A phenylalanine set in a loop rich in histidine, arginine and proline marks this site on a MazF family transcriptional regulator from Bacillales. The binder is a helical miniprotein of 63 residues.

Target: MTDKKQYVDSEIENLKSRLERELKKTDSTYQWKVKKIIDSIVEKCELDEKSKKHAGEKKSHHRKFHPVRPVRGEIYNVLLSPDNVGTELNNNHLCVIISNPKKNIYSEKVNVVPIEGDGRRIDPMNNIQLTNEDLEFGTITKDPSRIIGGDIMTIDKARIDRKVAKLSPEKLEEVMAMVTSQLGI

Starting binder: QFSAYLRKSPYYKVFVKLLAKSKGKTAEEITQEEVENIDLDDYTDEEIQQAMDELTAEEWAAQ

The two are predicted to dock like this:
Amino acid sequence: MTDKKQYVDSEIENLKSRLERELKKTDSTYQWKVKKIIDSIVEKCELDEKSKKHAGEKKSHHRKFHPVRPVRGEIYNVLLSPDNVGTELNNNHLCVIISNPKKNIYSEKVNVVPIEGDGRRIDPMNNIQLTNEDLEFGTITKDPSRIIGGDIMTIDKARIDRKVAKLSPEKLEEVMAMVTSQLGI
Amino acid sequence: QFSAYLRKSPYYKVFVKLLAKSKGKTAEEITQEEVENIDLDDYTDEEIQQAMDELTAEEWAAQ
């Protein structure tokens, strides 16, 4: 077996060669996607280390609280991976926190629904229009936007970035009604 | 009002609000021992959410 350092260096060179071949393909749309996937690997590793740090902080907390404790109805920028497939969300989005308060306090994860920046056309079965008048606190830059109540996601709290706003109680109730409908309950 | 350790936790304020309402006390009357012994399973999700909403409103107003 090769020396551990020599083995690691060989694996790195093999990976570089494989990635170089993908990046040298002439389809610019394909090249762009490959670049985004490669960039996301580093980001994903960083988020995974952040998640491990959060888990350690929770474990050492005398009440086992997670260090990240969002409030239902708050809107955050969420770091979504560009290496997702097909119709999966694959870039950063604003998201509404919809999970219950005990999950928000204790869990490594939360439930969210995403916000898309084009709210002029609404599919009322799946979308809710969002304007700055619907916010109790904070502001959004793309007014109107749309809340995609059918795209219920679970995310690791390490993906939660900056707090942006909070929905009014009335708008949150509307969002939760759509989420409930989407789940058939 | 708060111990130095516990005053730094935003959830200490959530617990004080829950205890004050359930015990009919002011926030200043809630002891550190009561906060340390709170059991969130004694409260509904809506009660906890209301306390978190009130704290959030105060935090936004201070900005």

Binder residues named here are numbered 60 or below, and target residues 61 or above. All structures and binding changes are computational predictions, not experimental observations. Each step modifies the template, the best design so far, which is initially the starting binder.

Step 1 combines Y11F in helix 2 with W60G in helix 4. This form is predicted to grip the target far less tightly. In the template, Y11 rests against the target's F65 and R69, while W60 covers F137, G138 and K163 through A165. The variant cannot be placed reliably, but losing the whole indole ring is probably costlier than losing a hydroxyl.

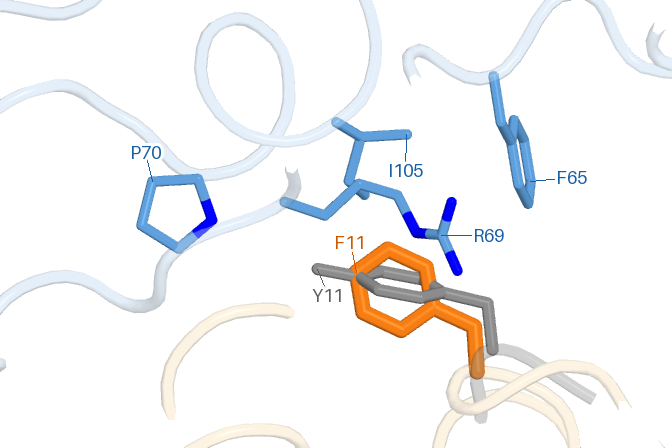
Y11F near target F65, R69 and I105, with the old side chain gray, the new one orange and target residues blue. These views use one predicted model apiece and draw its polar contacts as dashes; some don't hold up in repeat predictions, and the text doesn't count them.

Step 2 pairs V35D in helix 3 with T56L in helix 4, and the variant shows poorer predicted binding. V35 ordinarily makes a backbone hydrogen bond to R63, and T56 lies against K166. The new arrangement is uncertain, though leucine may be too bulky at 56.

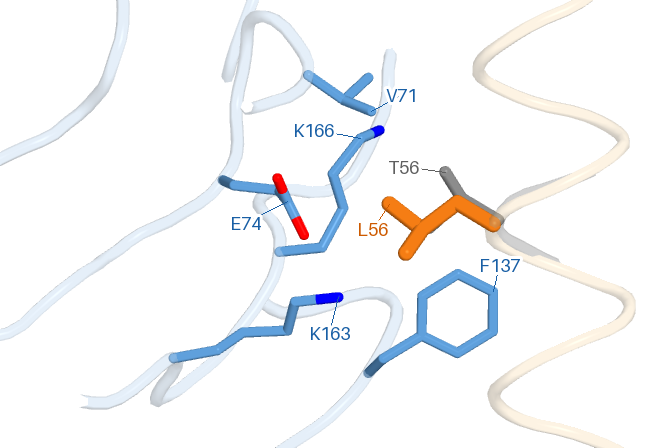
T56L beside target V71, E74 and K166.

Step 3 introduces E36Q in helix 3 and D53R in helix 4, which are expected to reduce binding sharply. The backbone hydrogen bond from E36 to R63 need not depend on its charge, but the salt bridge from D53 to K166 does. Repulsion between arginine and lysine is a plausible cause, although no dependable model of the complex emerges.

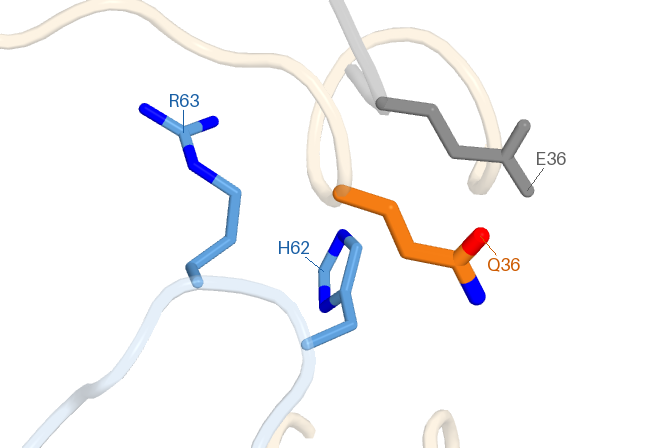
E36Q beside target H62 and R63.

Step 4 makes A57Y and W60F, both in helix 4. This form is modelled to hold the target less tightly. Both original residues touch F137, and the variant's placement is unresolved. Tyrosine may crowd the space alanine occupies, or phenylalanine may cover too little of the tryptophan's patch.

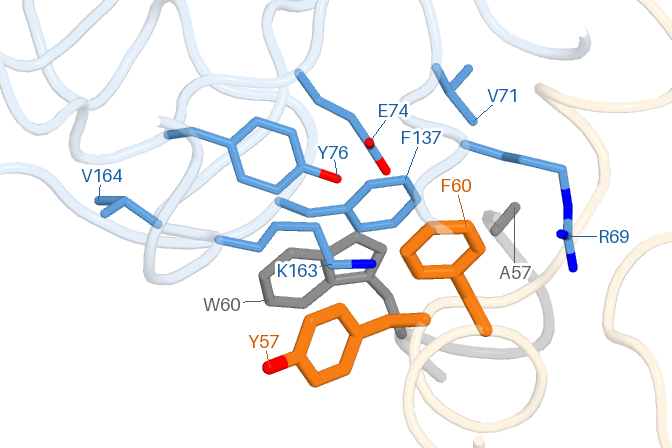
W60F and A57Y laid onto the template's pose, near target E74, F137 and K163.

Step 5 joins L40W, in the loop before helix 4, to Q49R within that helix. The variant shows much poorer predicted binding. L40 normally leans on Y106, and Q49 hydrogen bonds to the backbone of R72. With no trustworthy bound structure, excess bulk at 40 and a positive charge facing R72 both remain possible explanations.

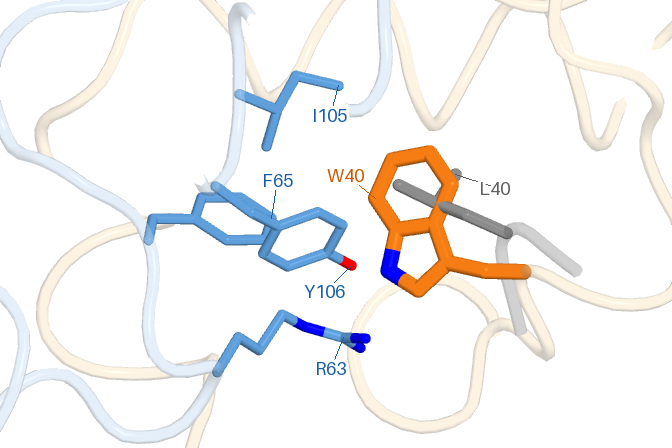
L40W laid onto the template's pose, near target F65, I105 and Y106.

Step 6 brings D45L and A57N into helix 4, and the prediction is enhanced binding. Where aspartate touches only P101, leucine reaches N100, P101 and K102, and its hydrocarbon likely suits the proline ring. N57 keeps alanine's contact with F137 and adds a hydrogen bond to K166. Either gain may offset the hydrogen bonds that the binder's Y43 and Q49 lose. This variant becomes the template.

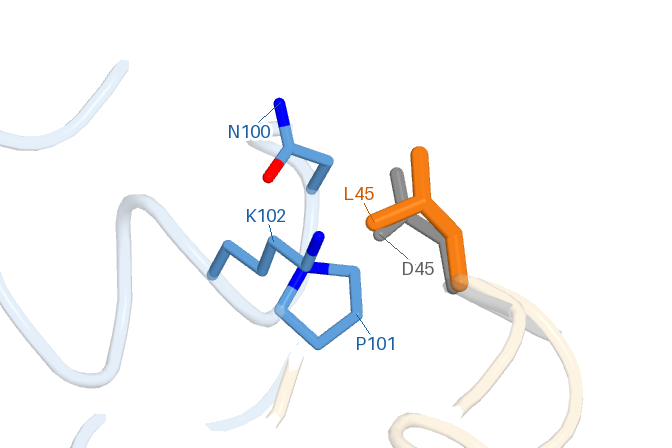
D45L beside target N100, P101 and K102.

Step 7 combines F2H in helix 1 with T56S in helix 4. This form is predicted to grip more tightly. H2 gives up phenylalanine's packing on H61 and F65. S56 retains threonine's contact with V71 and hydrogen bond to E74, and gains a hydrogen bond to K166. D53 adds a backbone hydrogen bond to that lysine, while W60 loses its bond to E74. A small hydroxyl side chain seems to fit this polar spot, although its effect is not isolated. Both replacements enter the template.

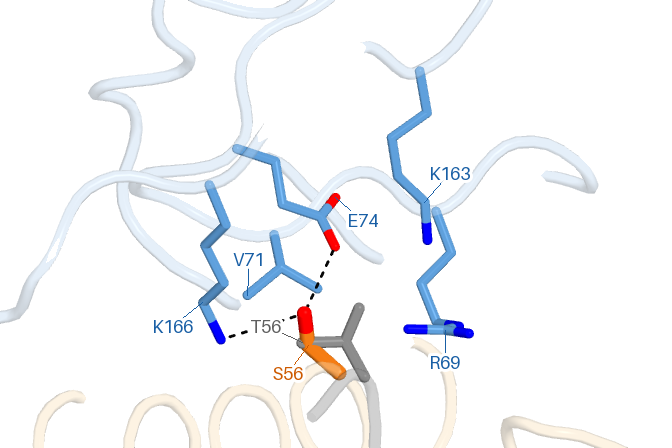
T56S among target V71, E74 and K166.

Step 8 makes D53Q and N57L in helix 4, and the variant shows far poorer computed binding. Glutamine cannot keep the salt bridge to K166, nor can the leucine side chain hydrogen bond to it. The complex is too uncertain to inspect, but weakened pairing with this lysine is a reasonable inference.

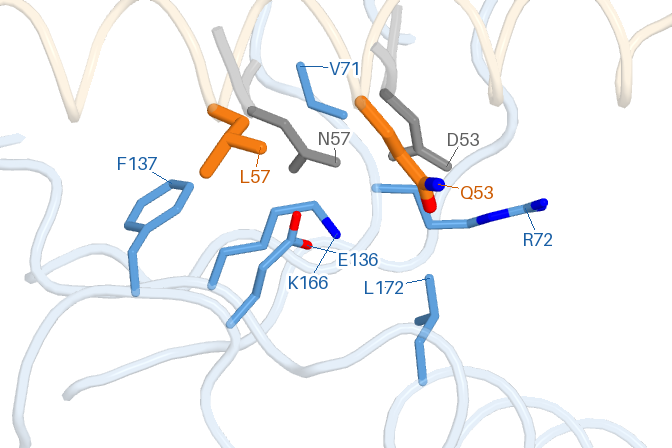
D53Q and N57L near target R72, F137 and K166.

Step 9 introduces Y11W in helix 2 and M52Q in helix 4, which are expected to enhance binding. W11 preserves tyrosine's hydrogen bond to the H66 backbone and its packing on R69 and I105, while trading F65 for N104. Q52 gives up methionine's contacts with R69 and I105, but stays against V71 and P101 and hydrogen bonds to the P101 backbone. Q49 also regains hydrogen bonding to R72. Both new side chains combine packing with a hydrogen bond donor, which may suit these stretches of accessible backbone. Both join the template.

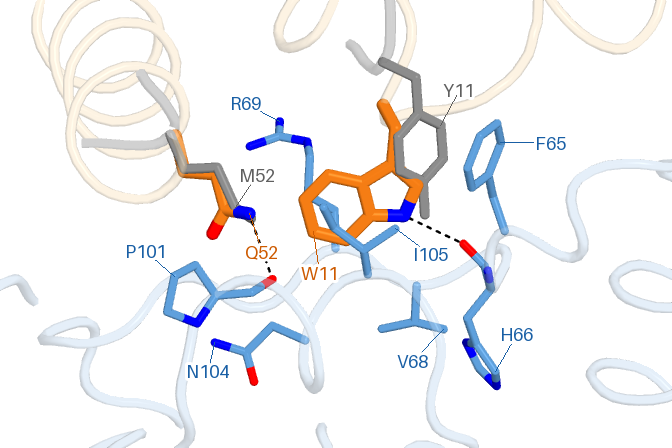
Y11W and M52Q near target H66, R69, P101, N104 and I105.

Step 10 pairs E34L in helix 3 with W60Y in helix 4. This form is modelled to hold the target far less tightly. Position 34 has no lasting contact with either side chain. Y60 keeps only F137 from the broad patch under tryptophan, and W11 loses its hydrogen bond to H66. As with glycine and phenylalanine, a smaller residue seems unable to stand in for the indole.

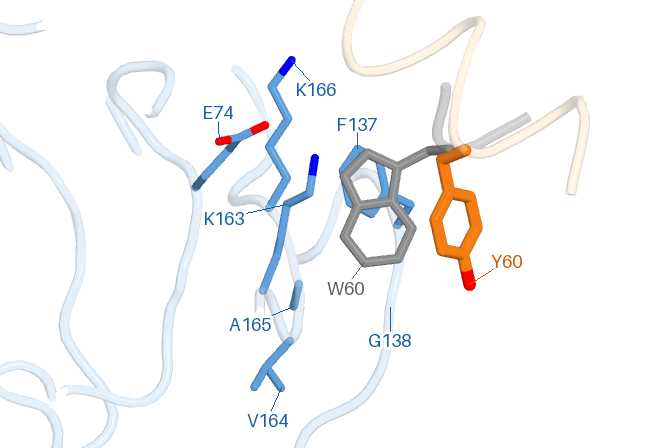
W60Y beside target F137, G138 and K163 through K166.

Step 11 combines L40E in the loop with N57D in helix 4, and the variant shows much poorer predicted binding. No reliable placement is found. Glutamate would bring charge against I105 and Y106, where leucine packs. Aspartate might attract K166, but would also set a charge beside the F137 ring.

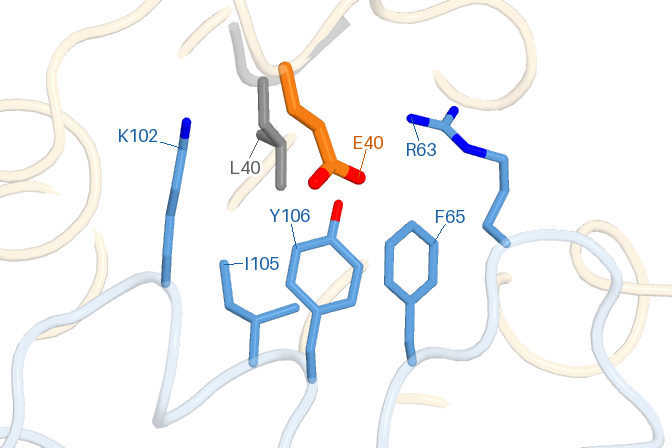
L40E laid onto the template's pose, near target I105 and Y106.

Step 12 makes F15W in helix 2 and Q49R in helix 4, and the prediction is sharply reduced binding. The template's F15 sits against F65 and I105, and Q49 hydrogen bonds to R72. The variant's geometry is unsettled. Its outcome echoes step 5, casting suspicion on arginine at 49, though tryptophan may also overfill position 15.

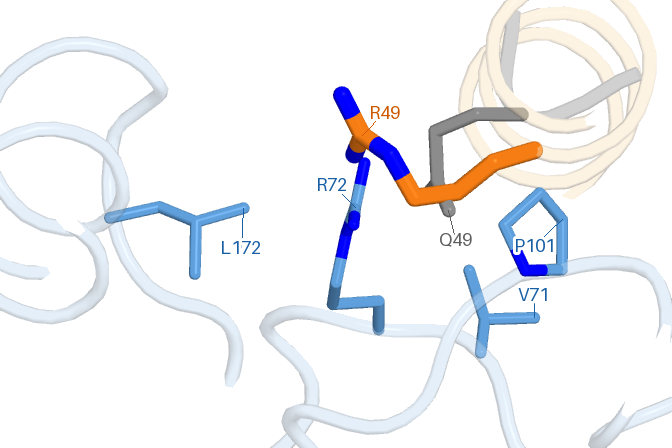
Q49R laid onto the template's pose, near target R72 and P101.

Step 13 joins L6K in helix 1 to F15I in helix 2. This form is predicted to grip far less tightly. Both original residues pack on F65, and neither replacement keeps a steady hold on the target. The binder's P10 also leaves P67 and R69. W11 and L40 pick up contact with F65, apparently without making up for the lost nonpolar packing.

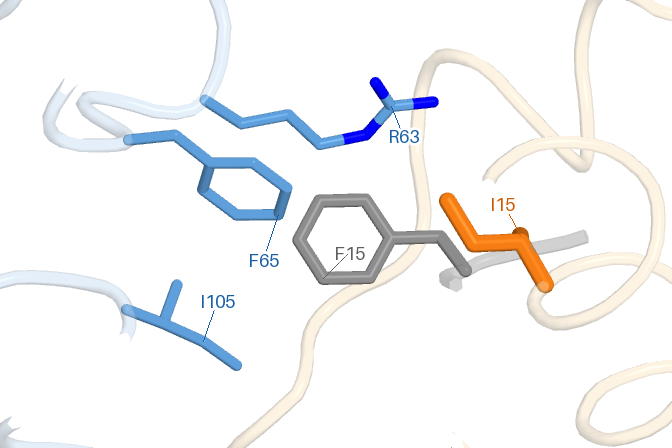
F15I near target R63, F65 and I105.

Step 14 combines F15H in helix 2 with E36M in helix 3, and the variant shows far poorer modelled binding. H15 still meets F65 but no longer reaches I105. M36 lies against H62 in place of the backbone hydrogen bond to R63, and W11 loses its bond to H66. A smaller, more polar ring may fill position 15 poorly, though either replacement could be responsible.

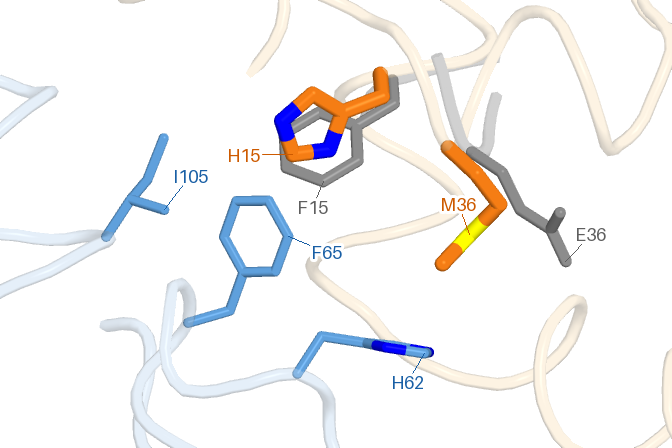
F15H and E36M near target H62, F65 and I105.

Step 15 introduces L6D in helix 1 and N57E in helix 4, which are expected to reduce binding greatly. D6 loses leucine's contact with F65, and E57 touches F137 without the hydrogen bond to K166. The binder shifts, and P10 leaves P67 and R69. As with N57D, placing an acid near this lysine appears insufficient.

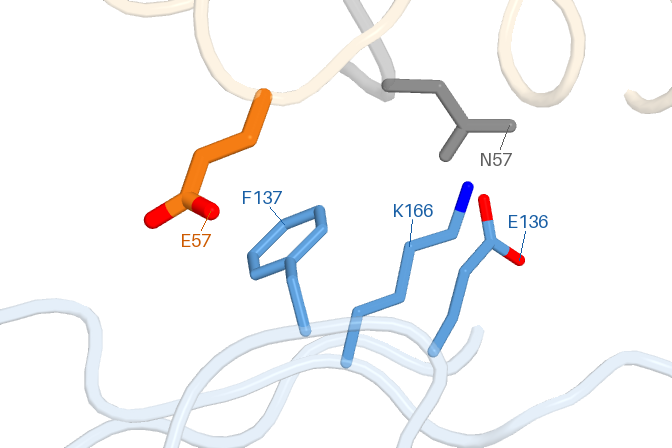
N57E beside target E136, F137 and K166.

The best design overall is the template from step 9, carrying F2H, Y11W, D45L, M52Q, T56S and A57N. It is predicted to bind far better than the starting binder, with a confidently modelled interface.

Final binder: QHSAYLRKSPWYKVFVKLLAKSKGKTAEEITQEEVENIDLDDYTLEEIQQAQDELSNEEWAAQ

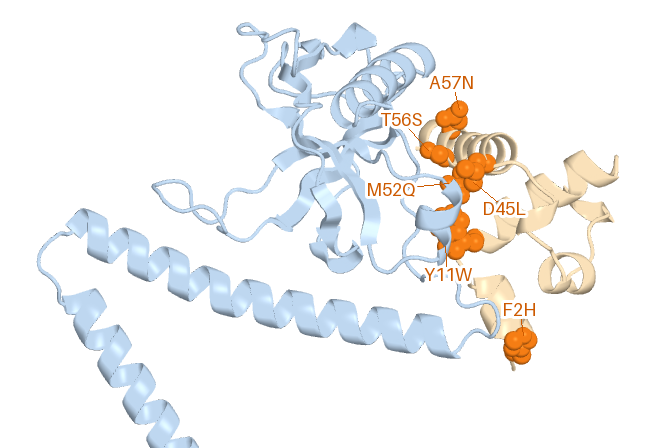
The final complex, with the target pale blue, the binder pale orange and side chains that differ from the start as orange spheres.

Because the replacements come in pairs, preferences at single positions remain inferences. The predictions favor nonpolar packing at several binder positions: W60 over the target's F137 patch, L6 and F15 against F65, L40 against I105 and Y106, and L45 on P101. They favor side chains that both pack and hydrogen bond at W11, Q49 and Q52, and a compact polar group of D53, S56 and N57 around the target's K166. They disfavor a smaller residue at 60, charge at 6 or 40, arginine at 49 or 53, leucine at 56, and the tested substitutes for F15 and N57.